# Designing a minibinder for an MmcQ-like protein

The target is an MmcQ-like protein from Bacteroidales.

Target sequence: MDILEVHEYCLSLPFATEDMPFGDDVVTLRVGGKIFAMLNLVDTTRVSLKCDPDYAEKLREHYEAIRPAWHMNKRHWNDVGLAAAVPSPLLRSLIRHSYNCVVRGLPRAFRDTVPPLSESED

Starting binder: GEKSFAEEIAELEADARRRFRELKRRQGVPSRQDEFDHRIELLKIRGKWDRHQYKLRGGEYEDEDEREYYRNQ

The predicted pose of the binder on its target:
Amino acid sequence: MDILEVHEYCLSLPFATEDMPFGDDVVTLRVGGKIFAMLNLVDTTRVSLKCDPDYAEKLREHYEAIRPAWHMNKRHWNDVGLAAAVPSPLLRSLIRHSYNCVVRGLPRAFRDTVPPLSESED
Amino acid sequence: GEKSFAEEIAELEADARRRFRELKRRQGVPSRQDEFDHRIELLKIRGKWDRHQYKLRGGEYEDEDEREYYRNQ
């Protein structure tokens, strides 16, 4: 998936919104007001995604294109390579995983309205 | 005459939309890249407005992830 496809996919998720709080170089994608993905418009070769810390560590061991995020908390965020750097089904599952990670941290009233997404690769 | 910040933002949006209409008129169906670029241009303009309004109110980032992003710049 390229940056255009990732952007479109992120916006297809329930209640997803976007904005640019940090200037002109980064698009943030949010659910419930919280960031689940960040797209760098200057370096379009990666996306920043939230991840369970134990899962993130395993992903980094298996995929050279998955690394601790440059600008986010390195325990909870990965930078994931775009284009053909990882299989597209995996990338879509990691986007959904990030979305679910964010939703779990939202107020209970919001969580009750947003069912968890499947994280199976497809 | 003299323009307010709100008027400058409105003019930027109007110009961006006019240029995209012109592109569609000349080329027909815009490419995926053209649509993305236009959407991003509008987001940049909206972001400029939002940052201006937020900073004028003395606000700070409420989201821990936003604060973390700024710390790692």

All structures and outcomes here are computed, not measured, with each effect coming from a comparison of predicted interfaces.

## The binder's first helix, loop and third helix

The first mutant changes binder Glu8 to Leu and Glu60 to Lys, neither glutamate having a steady target contact. Predicted binding holds, so the starting binder remains the reference, the best design so far, on which each mutant is built. Neither new residue reaches the target, which probably explains the tolerance, although binder Lys48 gains a salt bridge to target Asp24.

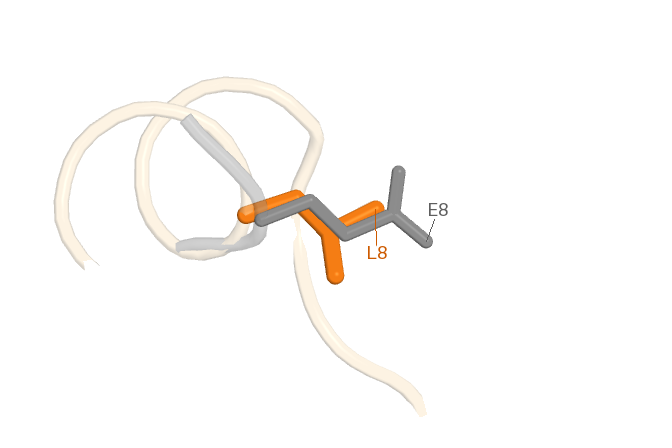
Glu8 to Leu, with the old side chain gray and the new one orange; target residues, blue in these close-ups, are too distant to be drawn. The close-ups each come from a single predicted structure, whose polar contacts are dashed; the text counts only contacts that most of the models share.

Tyr69 to Phe removes the hydroxyl from a ring lying against target Phe22, Met38, His71 and Met72. The binding prediction is no change. Phenylalanine keeps all those neighbors and adds Val26, suggesting that this largely nonpolar patch has little use for the hydroxyl.

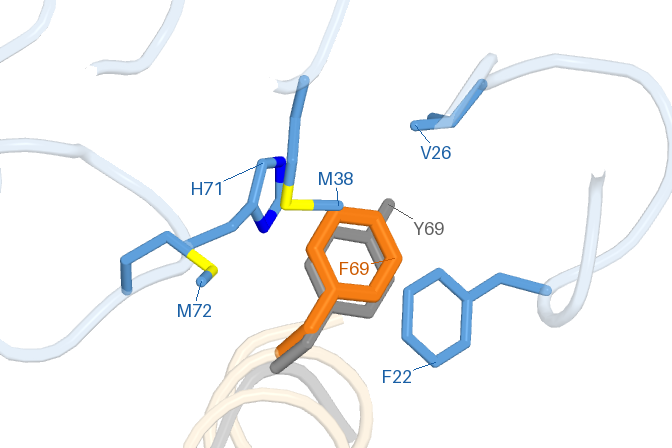
Tyr69 to Phe beside target Phe22, Val26, Met38, His71 and Met72.

Tyr69 to Ser removes the whole ring from that patch. This mutant is expected to bind about as tightly as the reference. Serine only grazes target His71 and Met72, while binder Glu66 gains contact with target Ile35. Despite its many neighbors, the ring appears dispensable, and the contacts do not clearly show why.

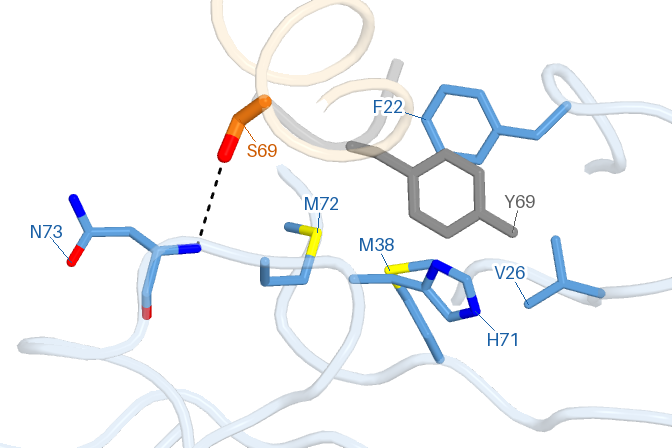
Tyr69 to Ser near target Phe22, Met38, His71 and Met72.

## The second helix along target Glu18

Arg32 to Glu and Arg39 to Phe together replace the binder's salt-bridge partners for target Glu8 and Glu18, respectively. With both mutations, the complex is predicted to be far less stable. No reliable binding arrangement emerges, so new contacts cannot be assigned. Losing positive charge opposite an acidic surface is a plausible cause.

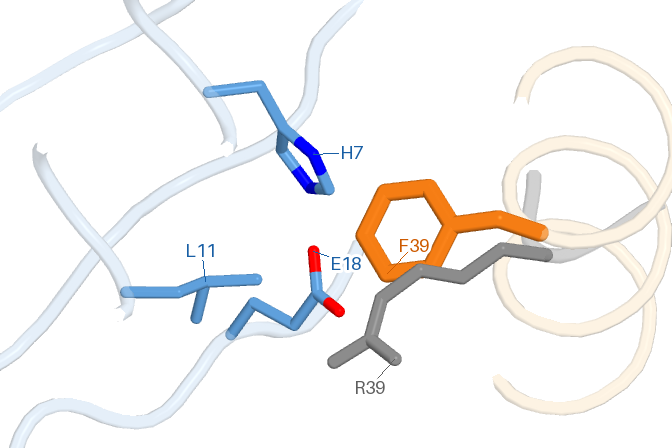
Arg39 to Phe, laid onto the earlier design's pose, with target His7, Leu11 and Glu18.

Arg39 to Phe alone gives up the pairing with target Glu18 while keeping binder Arg32. Given this mutation, the model expects greatly diminished binding. The ring settles against target Leu4 and His7, and Arg32 switches from target Glu8 to Asp2. This mutation suffices for a large loss, probably because the salt bridge helps position the helix in this pose.

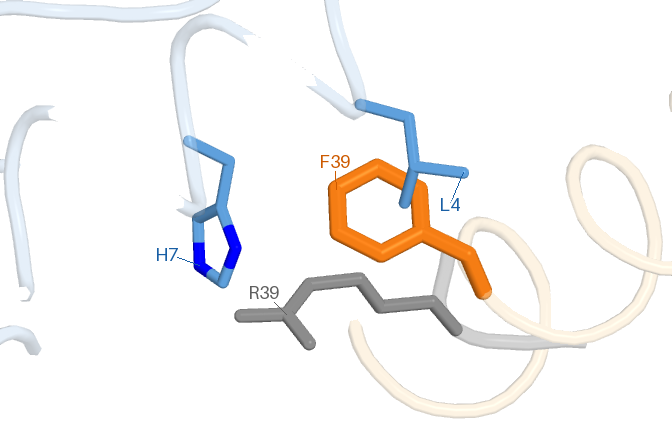
Arg39 to Phe by target Leu4 and His7, with the old binder laid onto the new pose.

Leu43 to Tyr enlarges a side chain resting on target Glu18 and Met20. Predicted binding worsens sharply. Tyrosine keeps both neighbors and even hydrogen-bonds to Glu18, so the contacts offer no obvious explanation. The ring may be too bulky for the helix to seat well.

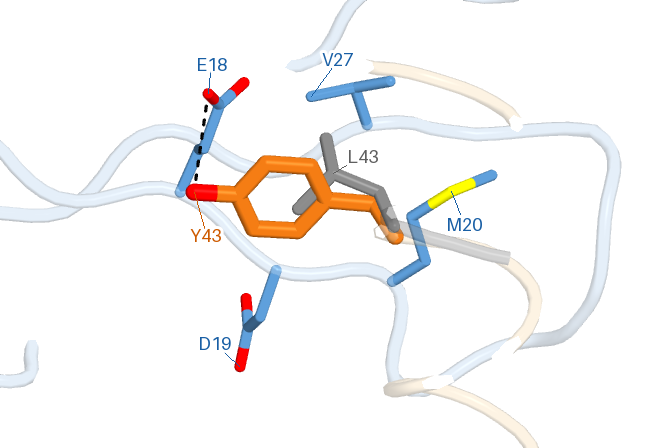
Leu43 to Tyr beside target Glu18, Asp19, Met20 and Val27.

## The flanks of the interface

Glu68 to Asn, at a position touching target Met72 and Asn73, is combined with Tyr69 to Phe in the patch around target Phe22. The computed verdict on binding is no change. Asn68 brushes target His71 and Asn73, Phe69 packs as it did alone, and binder Asp65 loses its salt bridge to target Lys50. Glu68 seems to contribute little.

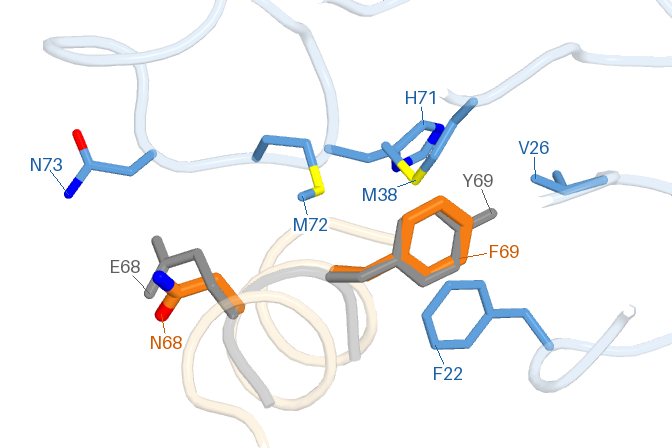
Glu68 to Asn and Tyr69 to Phe near target Phe22, Met38, His71, Met72 and Asn73.

Arg32 to His and Arg51 to Met replace two more salt-bridge partners. Binder Arg32 pairs with target Glu8, while Arg51 pairs with Asp24, touches Gly23 and hydrogen-bonds to the Met20 backbone. The mutant is predicted to bind more loosely than the reference. His32 finds no steady partner, and Met51 merely rests on target Phe22 and Gly23. The lost polar bonds may be responsible, but neither mutation can be singled out.

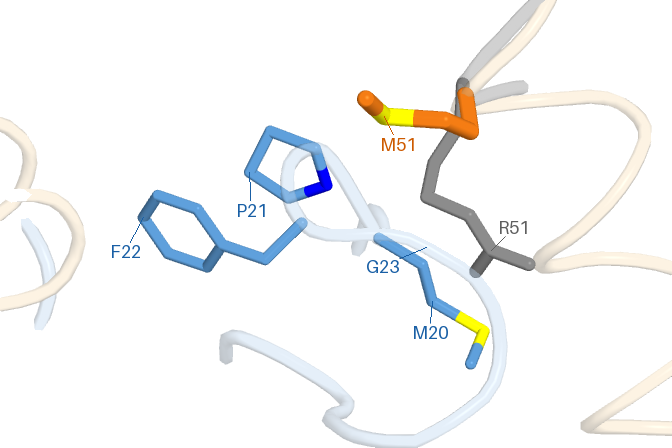
Arg51 to Met by target Met20, Pro21, Phe22 and Gly23, with the old binder laid onto the new pose.

Phe36 to Asp replaces a ring on target Leu4, His7 and Leu41, and Tyr69 to Gln replaces the one beside target Phe22. If the binder takes both, the modelled complex is less stable. Asp36 still touches Leu4 but sits near the like charge of target Asp2, and binder Arg39 loses its salt bridge. Gln69 retains target Phe22 and Met38. Since position 69 tolerates serine, Asp36 is the likelier cause, though it is not tested alone.

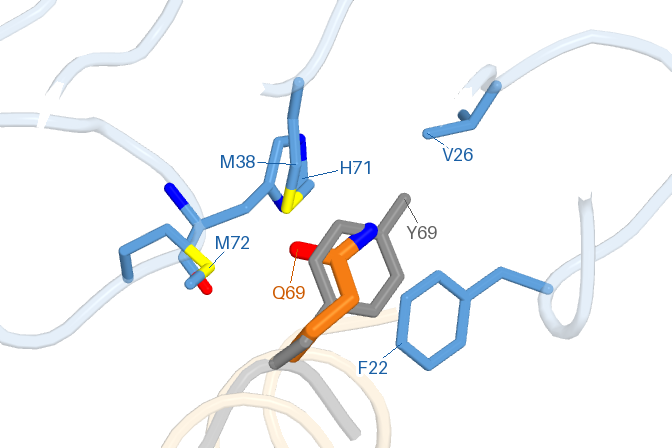
Tyr69 to Gln beside target Phe22, Val26, Met38, His71 and Met72.

## Around the target's Met20 and His71 loops

Tyr61 to Ile changes a binder loop residue that touches target Phe22 and hydrogen-bonds to the Pro21 backbone. Given this mutation, the model expects improved binding, and the mutant becomes the reference. Isoleucine has no steady target contact, but binder Asp63 now lies against target Lys34 and hydrogen-bonds to the Ile35 backbone, while binder Glu66 also reaches Ile35. The benefit may be indirect, with the smaller residue letting its neighbors settle closer.

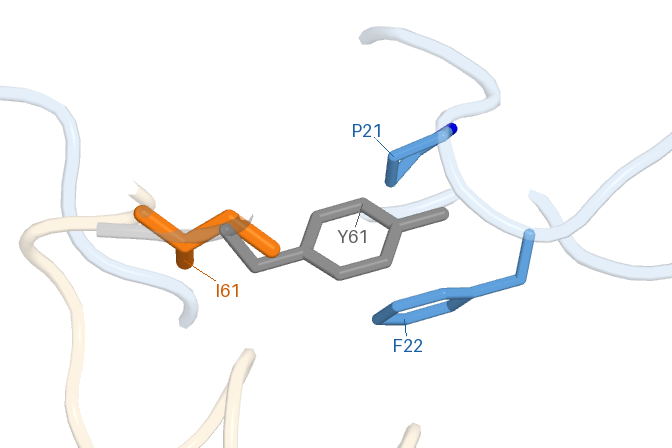
Tyr61 to Ile near target Pro21 and Phe22.

Asp50 to Leu alters a second-helix position with no steady target contact. Predicted binding improves, and this mutation is carried forward too. Leucine lies against target Glu18 and Met20, plausibly adding nonpolar packing while removing a negative charge from an acidic neighborhood. The pose also shifts: binder Phe36 trades target His7 and Leu41 for Asp2 and Ile3, Arg39 reaches target Leu4, and Arg32 loses its salt bridge.

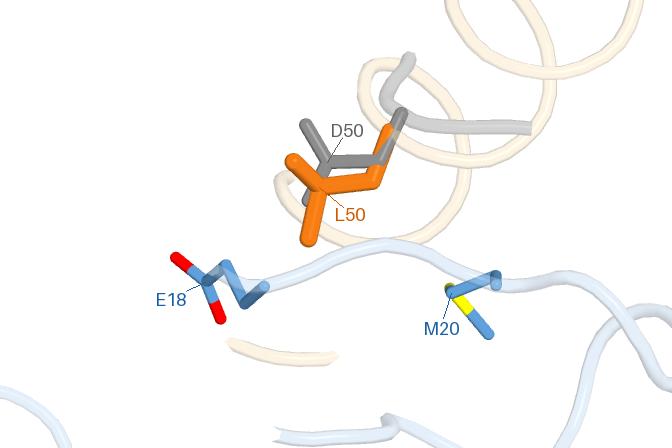
Asp50 to Leu by target Glu18 and Met20, with the old binder laid onto the new pose.

Arg51 to His replaces a residue that now hydrogen-bonds to the backbone of target Met20 and Pro21 and rests on Met20 and Gly23. The forecast for binding is no change, and arginine stays. Histidine keeps the bond to Met20 and touches Gly23 and Asp24, while binder Lys48 pairs with that aspartate. Preserving a backbone hydrogen bond may be enough here.

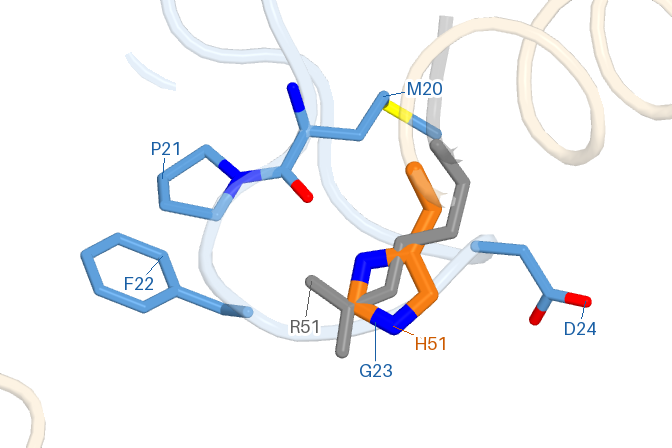
Arg51 to His beside target Met20, Pro21, Phe22, Gly23 and Asp24.

Ile40 to Leu reshapes a residue touching target Leu4, and Asn72 to Gln lengthens one that touches target His71 and bonds to its backbone. This mutant is expected to bind more tightly and becomes the reference. Leu40 meets target Thr44, while Gln72 stays against His71 but hydrogen-bonds to the Met72 backbone. Either adjustment could suit the shifted pose, and their effects cannot be separated.

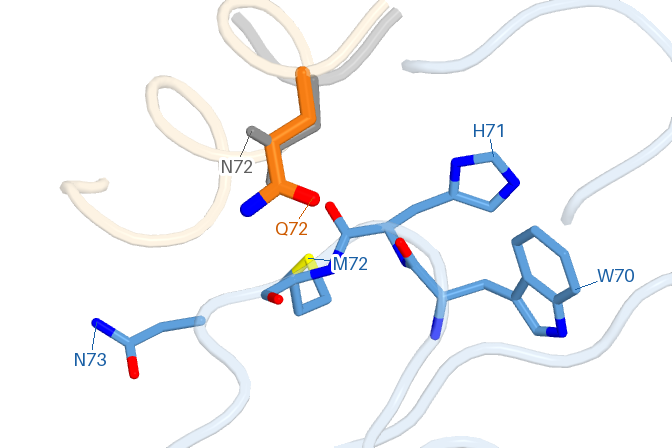
Asn72 to Gln beside target Trp70, His71, Met72 and Asn73.

## The binder's acidic stretch and the residues facing target Pro21

Glu62 to Met changes a residue whose backbone hydrogen-bonds to target Lys34. It comes with Asp65 to Glu, at a position that pairs with target Lys50, touches Met72 and Trp77, and hydrogen-bonds to Trp77. With both, the complex is predicted to be less stable. Met62 has no steady contact, Glu65 keeps the salt bridge but loses the hydrogen bond, and binder Asp63 and Glu66 lose their hold on target Ile35. Either mutation may disturb this stretch's geometry.

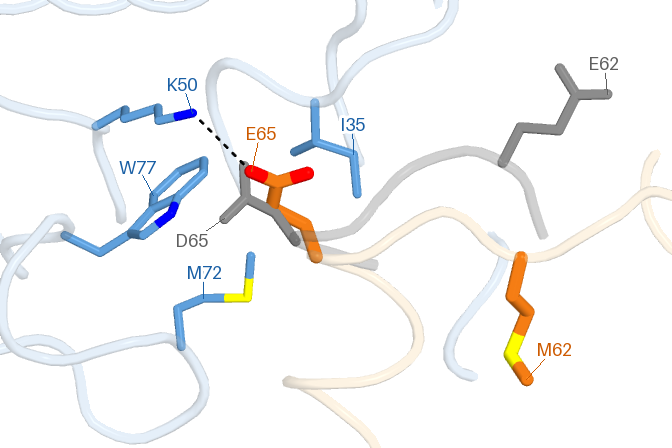
Glu62 to Met and Asp65 to Glu with target Ile35, Lys50, Met72 and Trp77.

Tyr70 to Leu replaces a ring that rests on target Phe22 and hydrogen-bonds to the Pro21 backbone. The model expects unaltered binding, and the reference stays. Leucine keeps only the Phe22 contact, and binder Gln72 loses its contacts with target His71 and Met72. Nonpolar packing seems sufficient at position 70.

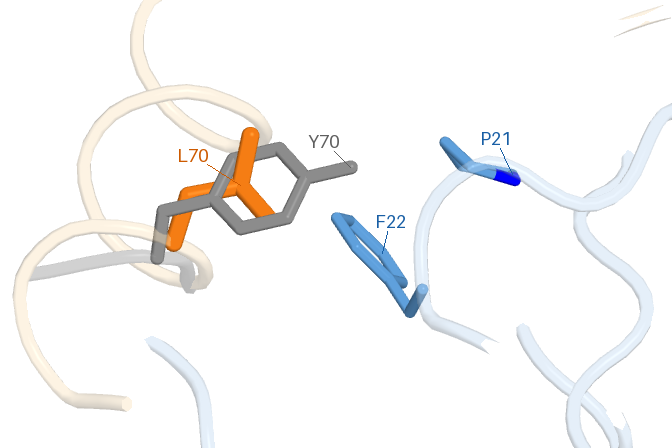
Tyr70 to Leu beside target Pro21 and Phe22.

Asp63 to Phe removes a carboxylate from the residue lying against target Lys34 and bonded to the Ile35 backbone. Predicted binding worsens. Phenylalanine finds no steady partner, binder Glu62 loses its bond to Lys34, and binder Asp65 loses its polar links to target Lys50 and Trp77. The small acid probably anchors its neighbors as well as itself.

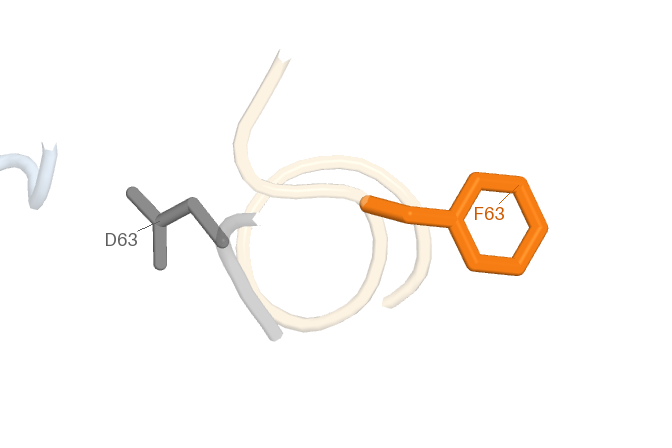
Asp63 to Phe, with the old binder laid onto the new pose and no target residue near enough to draw.

Leu43 to Tyr, at a position now facing target Leu4, His7 and Leu41, is paired with Arg51 to Tyr, where arginine bonds to the backbone of target Met20 and Pro21. The binding prediction is a loss. Tyr43 hydrogen-bonds to target His7 and Glu18, while Tyr51 rests on Met20, Gly23 and Asp24 without either backbone bond. Tyr43 fared poorly before and may again be too bulky, but position 51 could contribute.

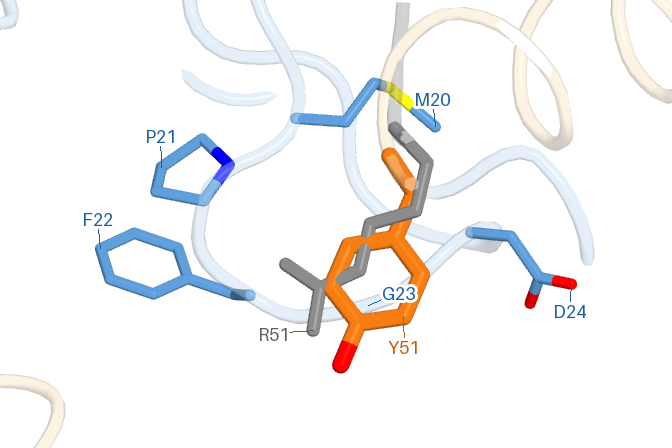
Arg51 to Tyr beside target Met20, Pro21, Phe22, Gly23 and Asp24.

Tyr54 to Leu shrinks a side chain spanning target Asp19, Met20 and Pro21. The mutant is expected to bind more loosely than the reference. Leucine reaches only Pro21, and binder Arg51 loses its bond to that residue's backbone. A broad ring seems to cover this loop better.

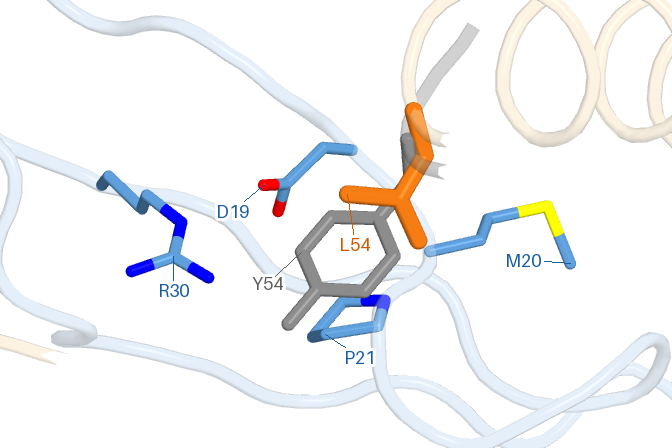
Tyr54 to Leu beside target Asp19, Met20, Pro21 and Arg30.

## What the target wants from a binder

The best design carries Tyr61 to Ile, Asp50 to Leu, Ile40 to Leu and Asn72 to Gln. It has a confidently modelled interface and is predicted to bind far better than the starting binder.

Final binder: GEKSFAEEIAELEADARRRFRELKRRQGVPSRQDEFDHRLELLKIRGKWLRHQYKLRGGEIEDEDEREYYRQQ

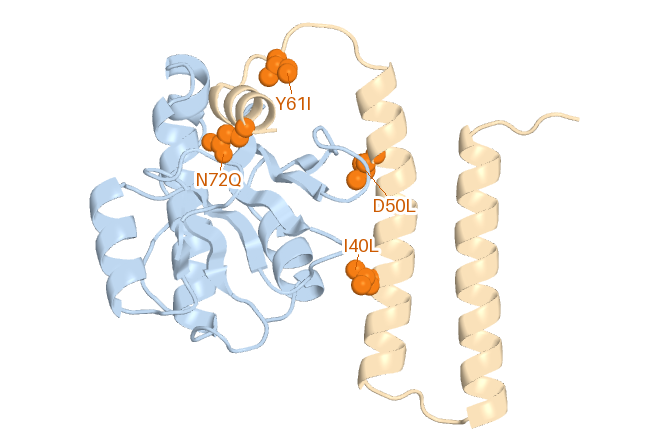
The final complex, with the target pale blue, the binder pale orange and side chains that differ from the start as orange spheres.

Along the binder's second helix, the predictions favor nonpolar side chains: Phe36 on target Ile3 and Leu4, Leu43 against Leu4, His7 and Leu41, and Leu50 on Glu18 and Met20. The target's Asp19 to Gly23 stretch suits an aromatic ring at binder position 54 and a hydrogen-bond donor, arginine or histidine, at 51. Arg39 matters in the starting pose, although its salt bridge is absent from the final one.

Further along, the predictions favor Ile over Tyr at binder position 61, and short acids at 63 and probably 65, facing target Lys34, Ile35, Lys50 and Trp77. Leu40 and Gln72 are supported only as a pair. Positions 68 to 70 tolerate the smaller residues tried there, apart from an unresolved Gln69.

The predictions argue against Phe at binder positions 39 and 63, Tyr at 43, Leu at 54 and probably an acid at 36, even where the replacement makes new contacts.